# Shaping a minibinder against RecQ-mediated genome instability protein 2

The target, RecQ-mediated genome instability protein 2: MAGEPRSPPVKVLAAQLRQCRRAAGGPWLLGREEAGKGPLAVPVVWMQGTVLAVEAGGARGGSARLQDESGPFTVLGVERVPKGRPCLSAGKYVMVMGLVHSCSPEPILQAVKMTDLSDNPIHRSMWSFEVEDLHRNIS

The starting binder, 72 residues long: MSKKEIEELLKKPRLSYKEQKKLWAAYEKLMKELKEEEKELKKKGLKPSKKKEELEEEIDKILDKFAKYPNQ

Structure prediction before any mutation:
């Protein structure tokens, strides 16, 4: 057992999550064969996207459908995060820290944190490079 | 990691991957402390404490840091 710090949540695009598989009882795994690396566990991820739609959920905490450059994904529990309401309107650009609930046919996350990034368009323009850069640094 | 060390990392405009791992370890420690505080408050039937609120604020600052800037 290593005493090293755990890695931060992995940054991913929706299409990458759609590729993920898991063994029964195990975490979701992102394959990295093209990089010559073993599969990467992605139980918690960072994703960014434009809000396409919001559905109020009452006791279940609401949901939002988002879209990044690679496709859509769904985020559950958006009303339960402290800053979820400022991010909840179509057209907003948001970052989500989420627990991966399922990966296909469309990724579904349970929200842990949401942050409105609409104020600066650089976030959207840089996201794919941020994802690529992070993956380059993960052994 | 001390509160001062956390504050220093939060001030930097960008963090190396090693620095990100350190900050994430601090987040996990704070989350553990928060869970312990919540368990004690629930066990005693108490309303949220000042300690719980302070832990939540510190955790939120760390998550905001990860959310609002590109990697180095």

The site combines a proline-rich loop (target R6 to K11), a strand surface (target W46, M95, M97, K113 and T115), a loop carrying target P82 and K83, and a helical region around target E130 to N137. Binder helix 2 lays Y17, K21 and W24 against target P8. Helix 3 covers the strands with L63, F66 and A67, while its D60 and D64 pair with target lysines. The binder's tail reaches the helical region.

All structures and outcomes here are computed predictions, with no binding measurements behind them. Each round edits the working design, the best so far, and is judged against it.

## The tail and the two contact helices

In round 1, Q72H is predicted to be neutral. The binder's terminal glutamine only grazes target D133, and histidine finds no lasting partner, so little seems to be at stake. The working design stays as it is.

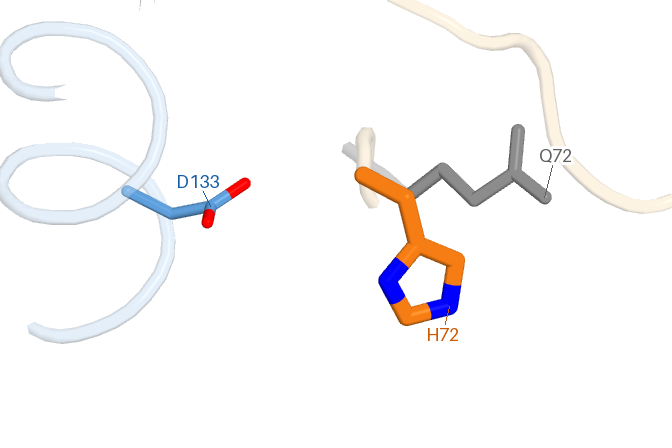
Q72H near target D133, with the old side chain gray, the new one orange and the target residue blue. In every panel, a dashed line is a polar contact in that particular model; a bond that most other predictions lack is treated as absent in the text.

Round 2 tries D64E, which is predicted to be deleterious and is dropped. The helix 3 aspartate forms a salt bridge with target K113, whereas glutamate holds no steady contact. The charge is unchanged, so the extra methylene probably misplaces the carboxylate.

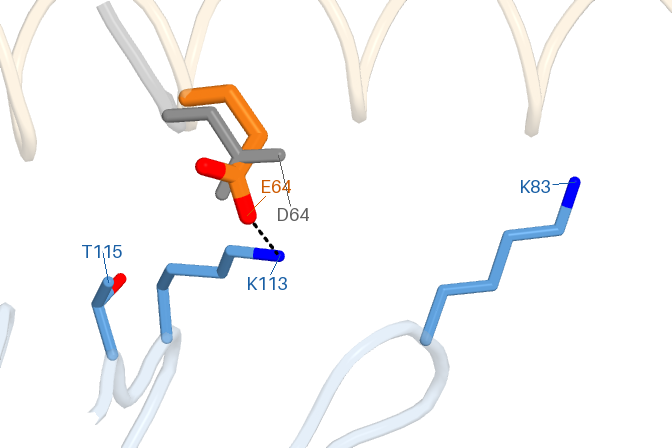
D64E with target K83, K113 and T115.

Q20K/E56I, in round 3, is predicted to be damaging. Position 20 on helix 2 loses its light touch on target P8, and I56 on helix 3 only brushes target P82. Binder D64 gains a hydrogen bond to target T115, but Y17 comes off target P8 and L134. That lost packing may be the cost, and the pair is set aside.

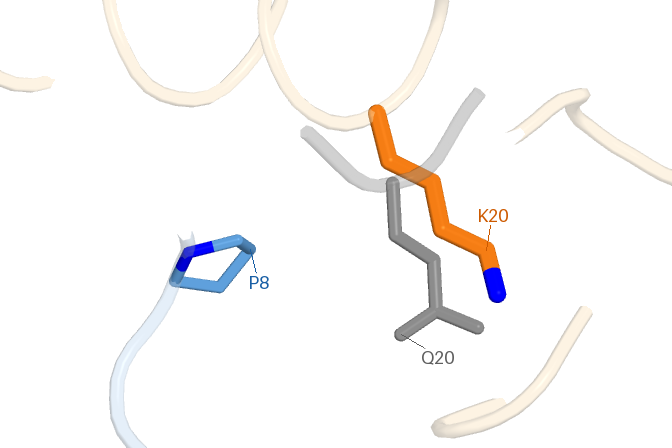
Q20K beside target P8.

Round 4 brings A25S/D64H/F66I, predicted to be deleterious. Binder S25 loosens against target P5, I66 loosens against target P8 and W46, and H64 gives up the bridge to target K113. Binder D60 and P70 also lose target K83 and E130, respectively. The missing K113 bridge echoes round 2, though no edit is isolated. None is kept.

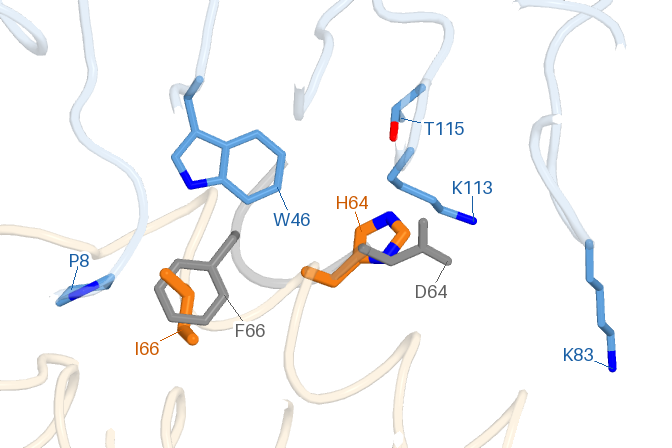
F66I and D64H with target P8, W46, K83, K113 and T115.

In round 5, D60W/F66Y/N71D is predicted to be severely damaging and is discarded. No reliable binding position emerges, so new contacts cannot be read. Plausibly, it is costly to replace D60, which bridges target K83 and K113, with a bulky neutral ring, but the other edits may contribute.

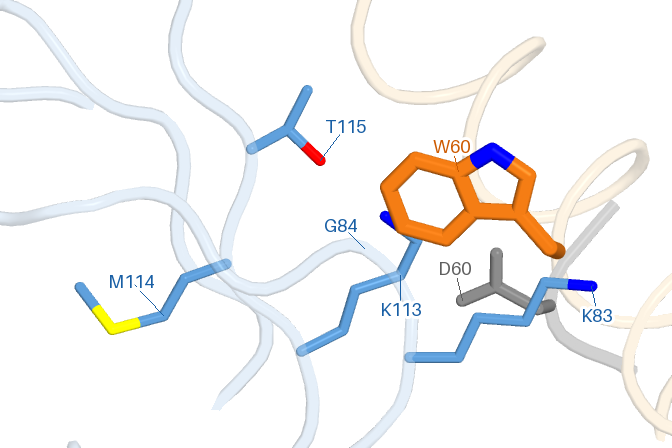
D60W among target K83, G84, K113, M114 and T115.

The round 6 pair, E57D/A67G, is predicted to be deleterious. On helix 3, D57 gains a salt bridge to target K83 while D60 loses its own. Alanine 67 rests on target W46, M95 and T115, a surface that glycine only skims. Losing the methyl group may matter in this background, and the working design is unchanged.

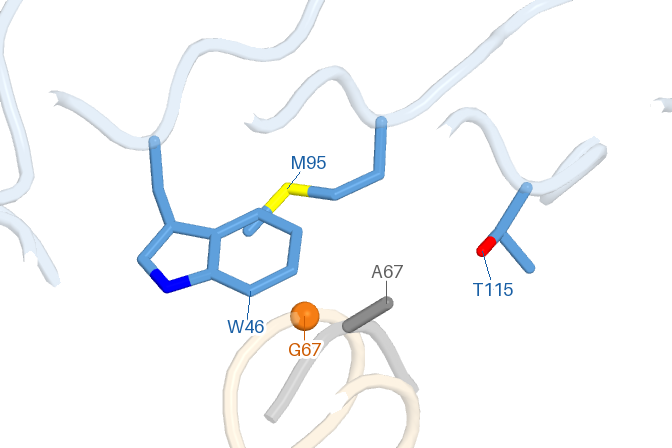
A67G facing target W46, M95 and T115.

Round 7's K29E is predicted to be neutral. Neither side chain at this helix 2 position engages the target steadily, which probably explains why a charge reversal is tolerated. Binder N71 picks up contacts with target E130 and L134, but the edit is not carried forward.

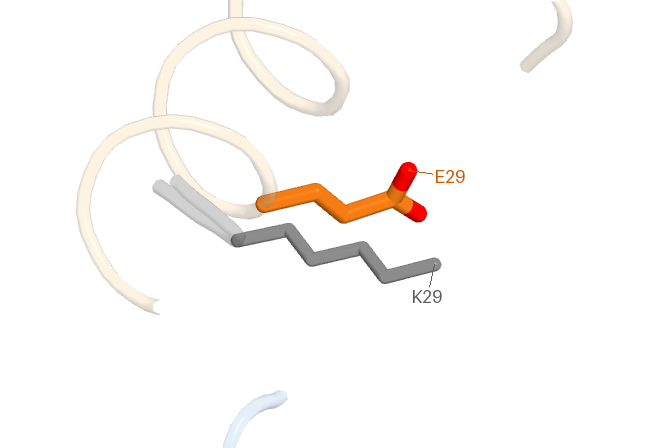
K29E, with no target residue near enough to draw.

## Around the target's P8 and W46

Round 8 combines Q20K/E57D/F66I and is predicted to be beneficial. Binder K20 grazes target P8 as glutamine does, D57 takes over target K83 from D60, and I66 sits more lightly than phenylalanine on target P8 and W46. Elsewhere, W24 gains packing against target R6, the A67 backbone hydrogen-bonds to target K11, and Y69 meets target D133. Binder L63 and P70 lose target W46 and E130, respectively.

Each edit has already appeared in an unfavorable set, so the gain seems to depend on how the combination settles the interface. All three enter the working design.

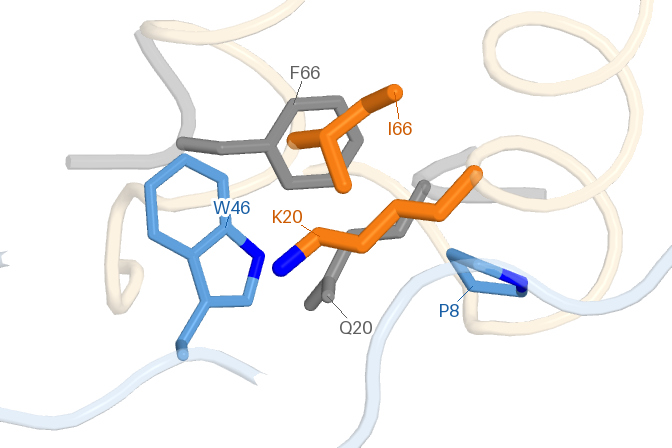
F66I and Q20K with target P8 and W46.

In round 9, A67G alone is predicted to be advantageous and is kept. Glycine retains only faint contact with target K11, W46 and M95. Binder D64 gains a hydrogen bond to target T115 and K68 reaches target L117, although Y17 and Y69 shed some packing and K20 nears the like-charged target K11. Glycine may let the end of helix 3 settle differently. The contrast with round 6 suggests that its value depends on the surrounding sequence.

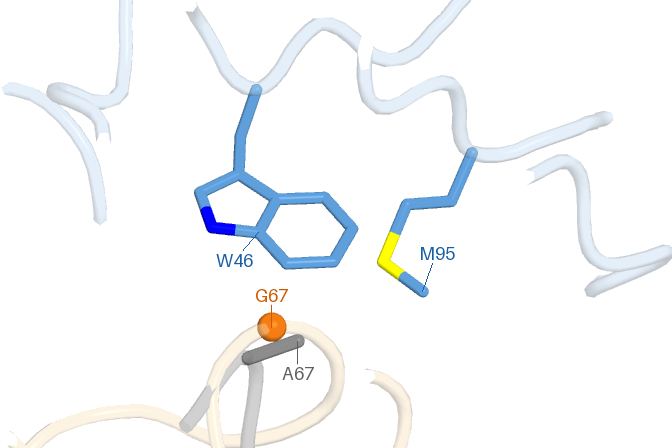
A67G beside target W46 and M95.

I66V/Y69H, in round 10, is predicted to be strongly deleterious and is rejected. In the working design, I66 now leans on target W46 and the Y69 backbone bonds to target K11. The variant cannot be placed with confidence. Shrinking both side chains may remove support where helix meets tail.

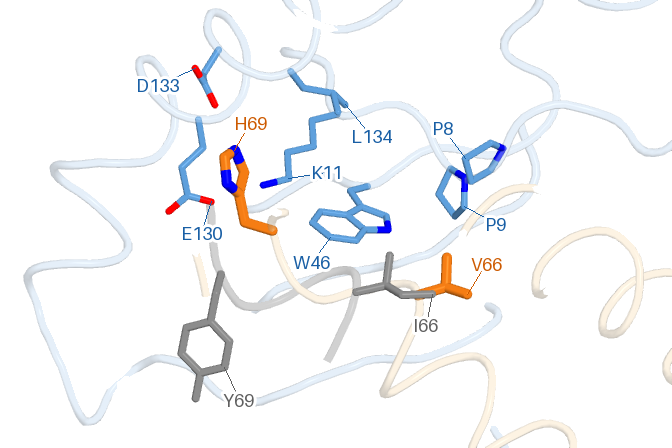
Y69H and I66V with target residues including P8, K11, W46 and D133.

Round 11 makes Y17S/K21N, which is predicted to be highly damaging. Serine loses all of the tyrosine's packing on target P8, L134 and N137, and asparagine merely brushes the loop where lysine lies against target P8. Target K83 also switches back to binder D60. Short polar side chains probably cannot cover this largely nonpolar patch, and neither is adopted.

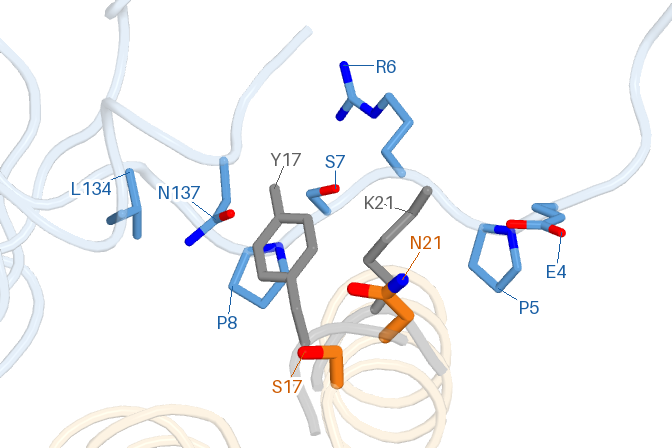
K21N and Y17S with target E4 through P8, L134 and N137.

For round 12, D57Y/G67Y is predicted to be strongly deleterious and is dropped. No dependable complex forms in the model. Tyrosine at 57 removes the charge that pairs with target K83, while at 67 it may crowd target W46 and M95.

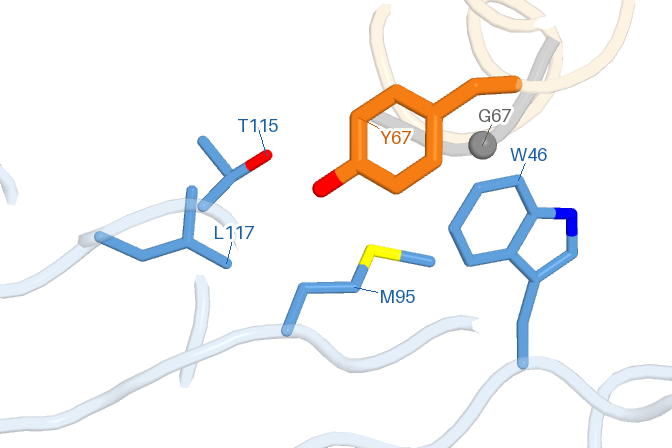
G67Y with target W46, M95, T115 and L117.

## The rim and beyond

In round 13, M31E/E56I is predicted to be beneficial, and both edits join the working design. Position 31 on helix 2 has no stable target contact either way. Position 56 trades packing on target K83 for packing on target P82, whose nonpolar ring suits isoleucine. That is a plausible source of the gain, but E56I also belongs to the unfavorable pair of round 3, and M31E may act indirectly.

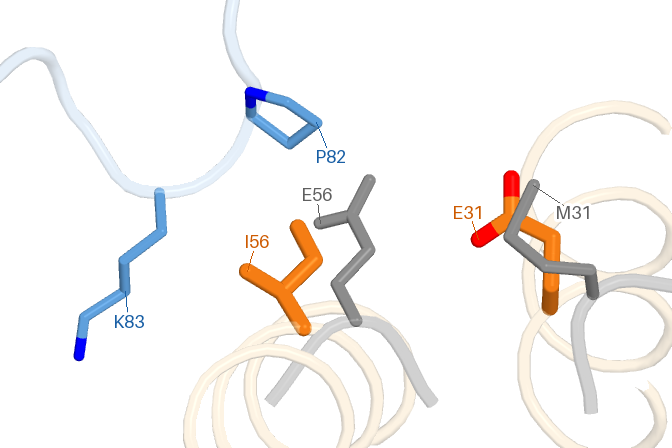
E56I and M31E with target P82 and K83.

E38I, in round 14, is predicted to be severely damaging and is not kept. Neither residue at this helix 2 position holds the target, yet the binder shifts. Its Y17 leaves target P8 and N137 for target I138, and its N71 meets target N137. Local contacts do not explain the shift.

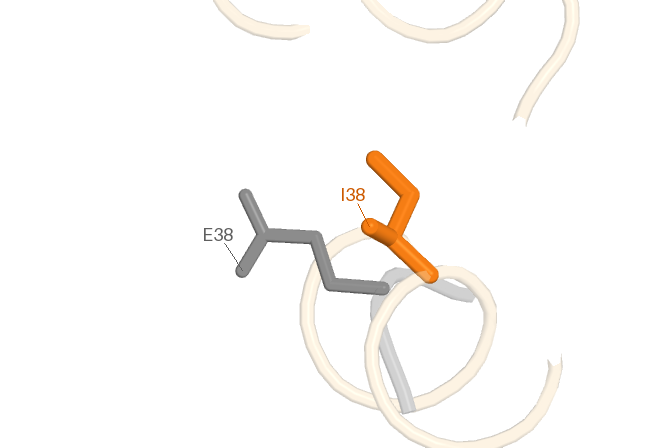
E38I, with the old binder laid onto the new pose and no target residue close enough to draw.

## The central contacts and the helix–tail junction

Round 15 tests W24F/G67M/N71F, predicted to be strongly deleterious. Binder F24 keeps the tryptophan's packing partners but lacks the ring NH to bond with the backbone of target S7. Binder M67 gains packing on target W46 and M95, while both 67 and 69 lose backbone bonds to target K11. In the tail, F71 exchanges hydrogen bonds to target D133 for contact with target M126. Added packing apparently fails to repay the lost hydrogen bonds, and the set is discarded.

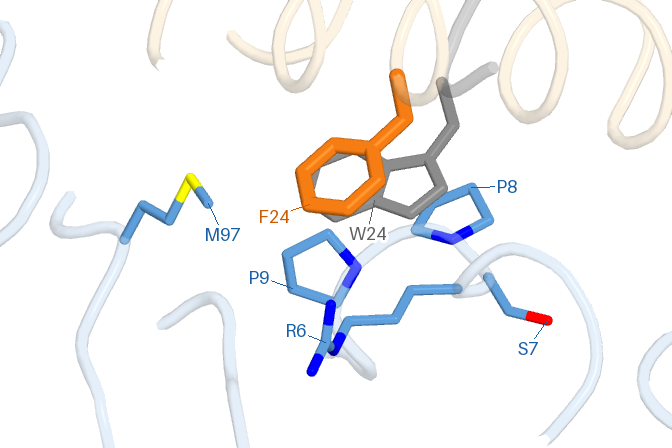
W24F against target R6, S7, P8, P9 and M97.

In round 16, Y17R/K21I/D60P is predicted to be highly damaging and is rejected. The binder has no trustworthy placement. The edits replace two residues covering target P8 and remove a salt bridge to target K113, and proline may also distort helix 3.

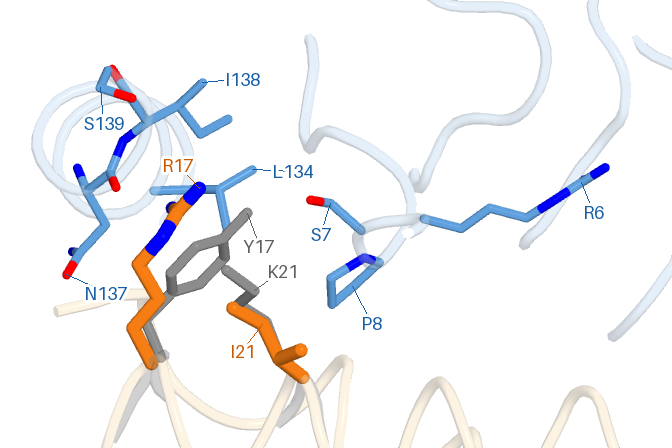
Y17R and K21I, laid onto the earlier design's pose, near target residues including P8, L134 and N137.

Round 17's D57E/I66F/K68N is predicted to be strongly deleterious, so the working design stands. Beforehand, I66 touches target P8 and W46, K68 lies on target M95, and D57 no longer has a steady partner. Afterwards the binding position is uncertain, leaving the cause unresolved, even though two edits simply restore starting residues.

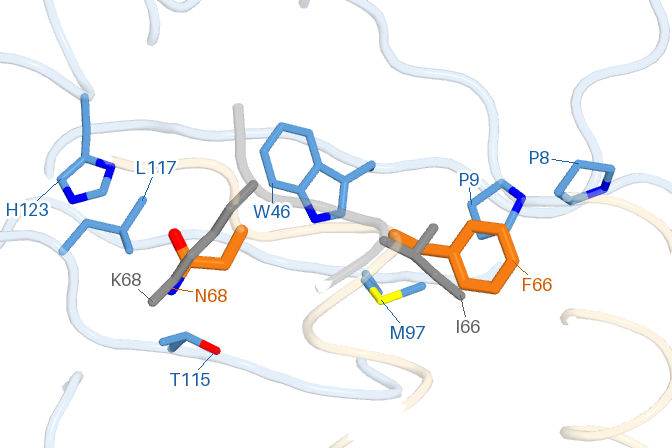
I66F and K68N with target residues including P8, W46, T115 and L117.

In round 18, K20Q/I66F/G67A is predicted to be severely damaging and is not adopted. These reversions remove the like-charge approach to target K11, keep position 66 on target P8 and W46, and restore alanine's packing on the strands. Binder K68 and N71 gain contacts too. However, the backbones of 67 and 69 release target K11, D64 loses its bond to target T115, and Y17 leaves target N137. As in round 15, the hydrogen bonds around the junction seem worth more than extra packing.

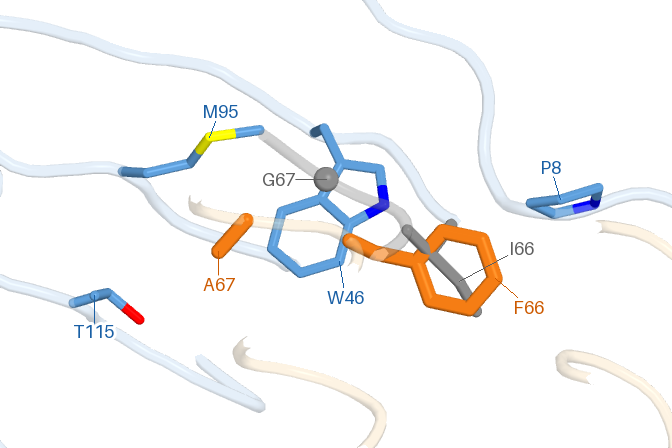
G67A and I66F with target P8, W46, M95 and T115.

## The whole interface

The best design comes from round 13. It carries Q20K/M31E/E56I/E57D/F66I/A67G, a set predicted to be strongly advantageous over the start.

Its sequence: MSKKEIEELLKKPRLSYKEKKKLWAAYEKLEKELKEEEKELKKKGLKPSKKKEELIDEIDKILDKIGKYPNQ

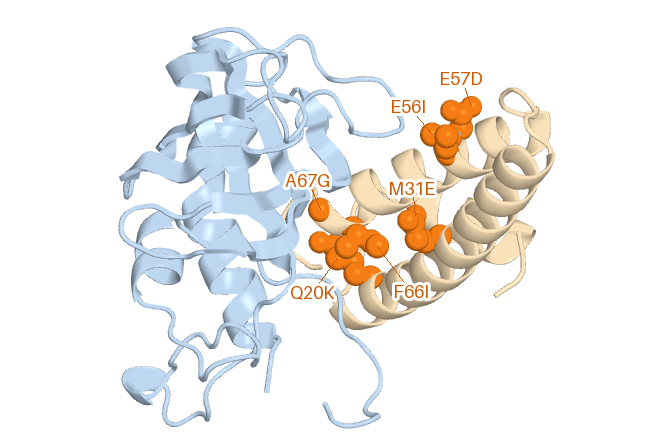
The final complex, with the target pale blue, the binder pale orange and side chains that differ from the start as orange spheres.

On helix 2, the predictions favor large side chains around target P8: Y17, which also reaches target L134 and N137, the long K21, and W24, which both packs and donates a hydrogen bond. On helix 3, they favor aspartates at 60 and 64 facing target K113, and at 64 even glutamate is disfavored. Isoleucine at 56 appears to suit target P82. Binder E28 pairs with target R6 and L63 rests on target M97, though neither is tested by an edit.

At the junction with the tail, the predictions favor I66 and G67 in the company of K20 and D57. This arrangement has the backbones of 67 and 69 bonded to target K11, with the polar N71 holding target D133.

They disfavor combinations that put bulk at 67, short polar residues at 17 and 21, or tryptophan or proline at 60, as well as isoleucine at 38 despite its lack of target contact. Overall, the modelled target prefers a binder that covers its proline-rich loop, meets K113 with short acidic side chains, and leaves room for backbone hydrogen bonds to K11.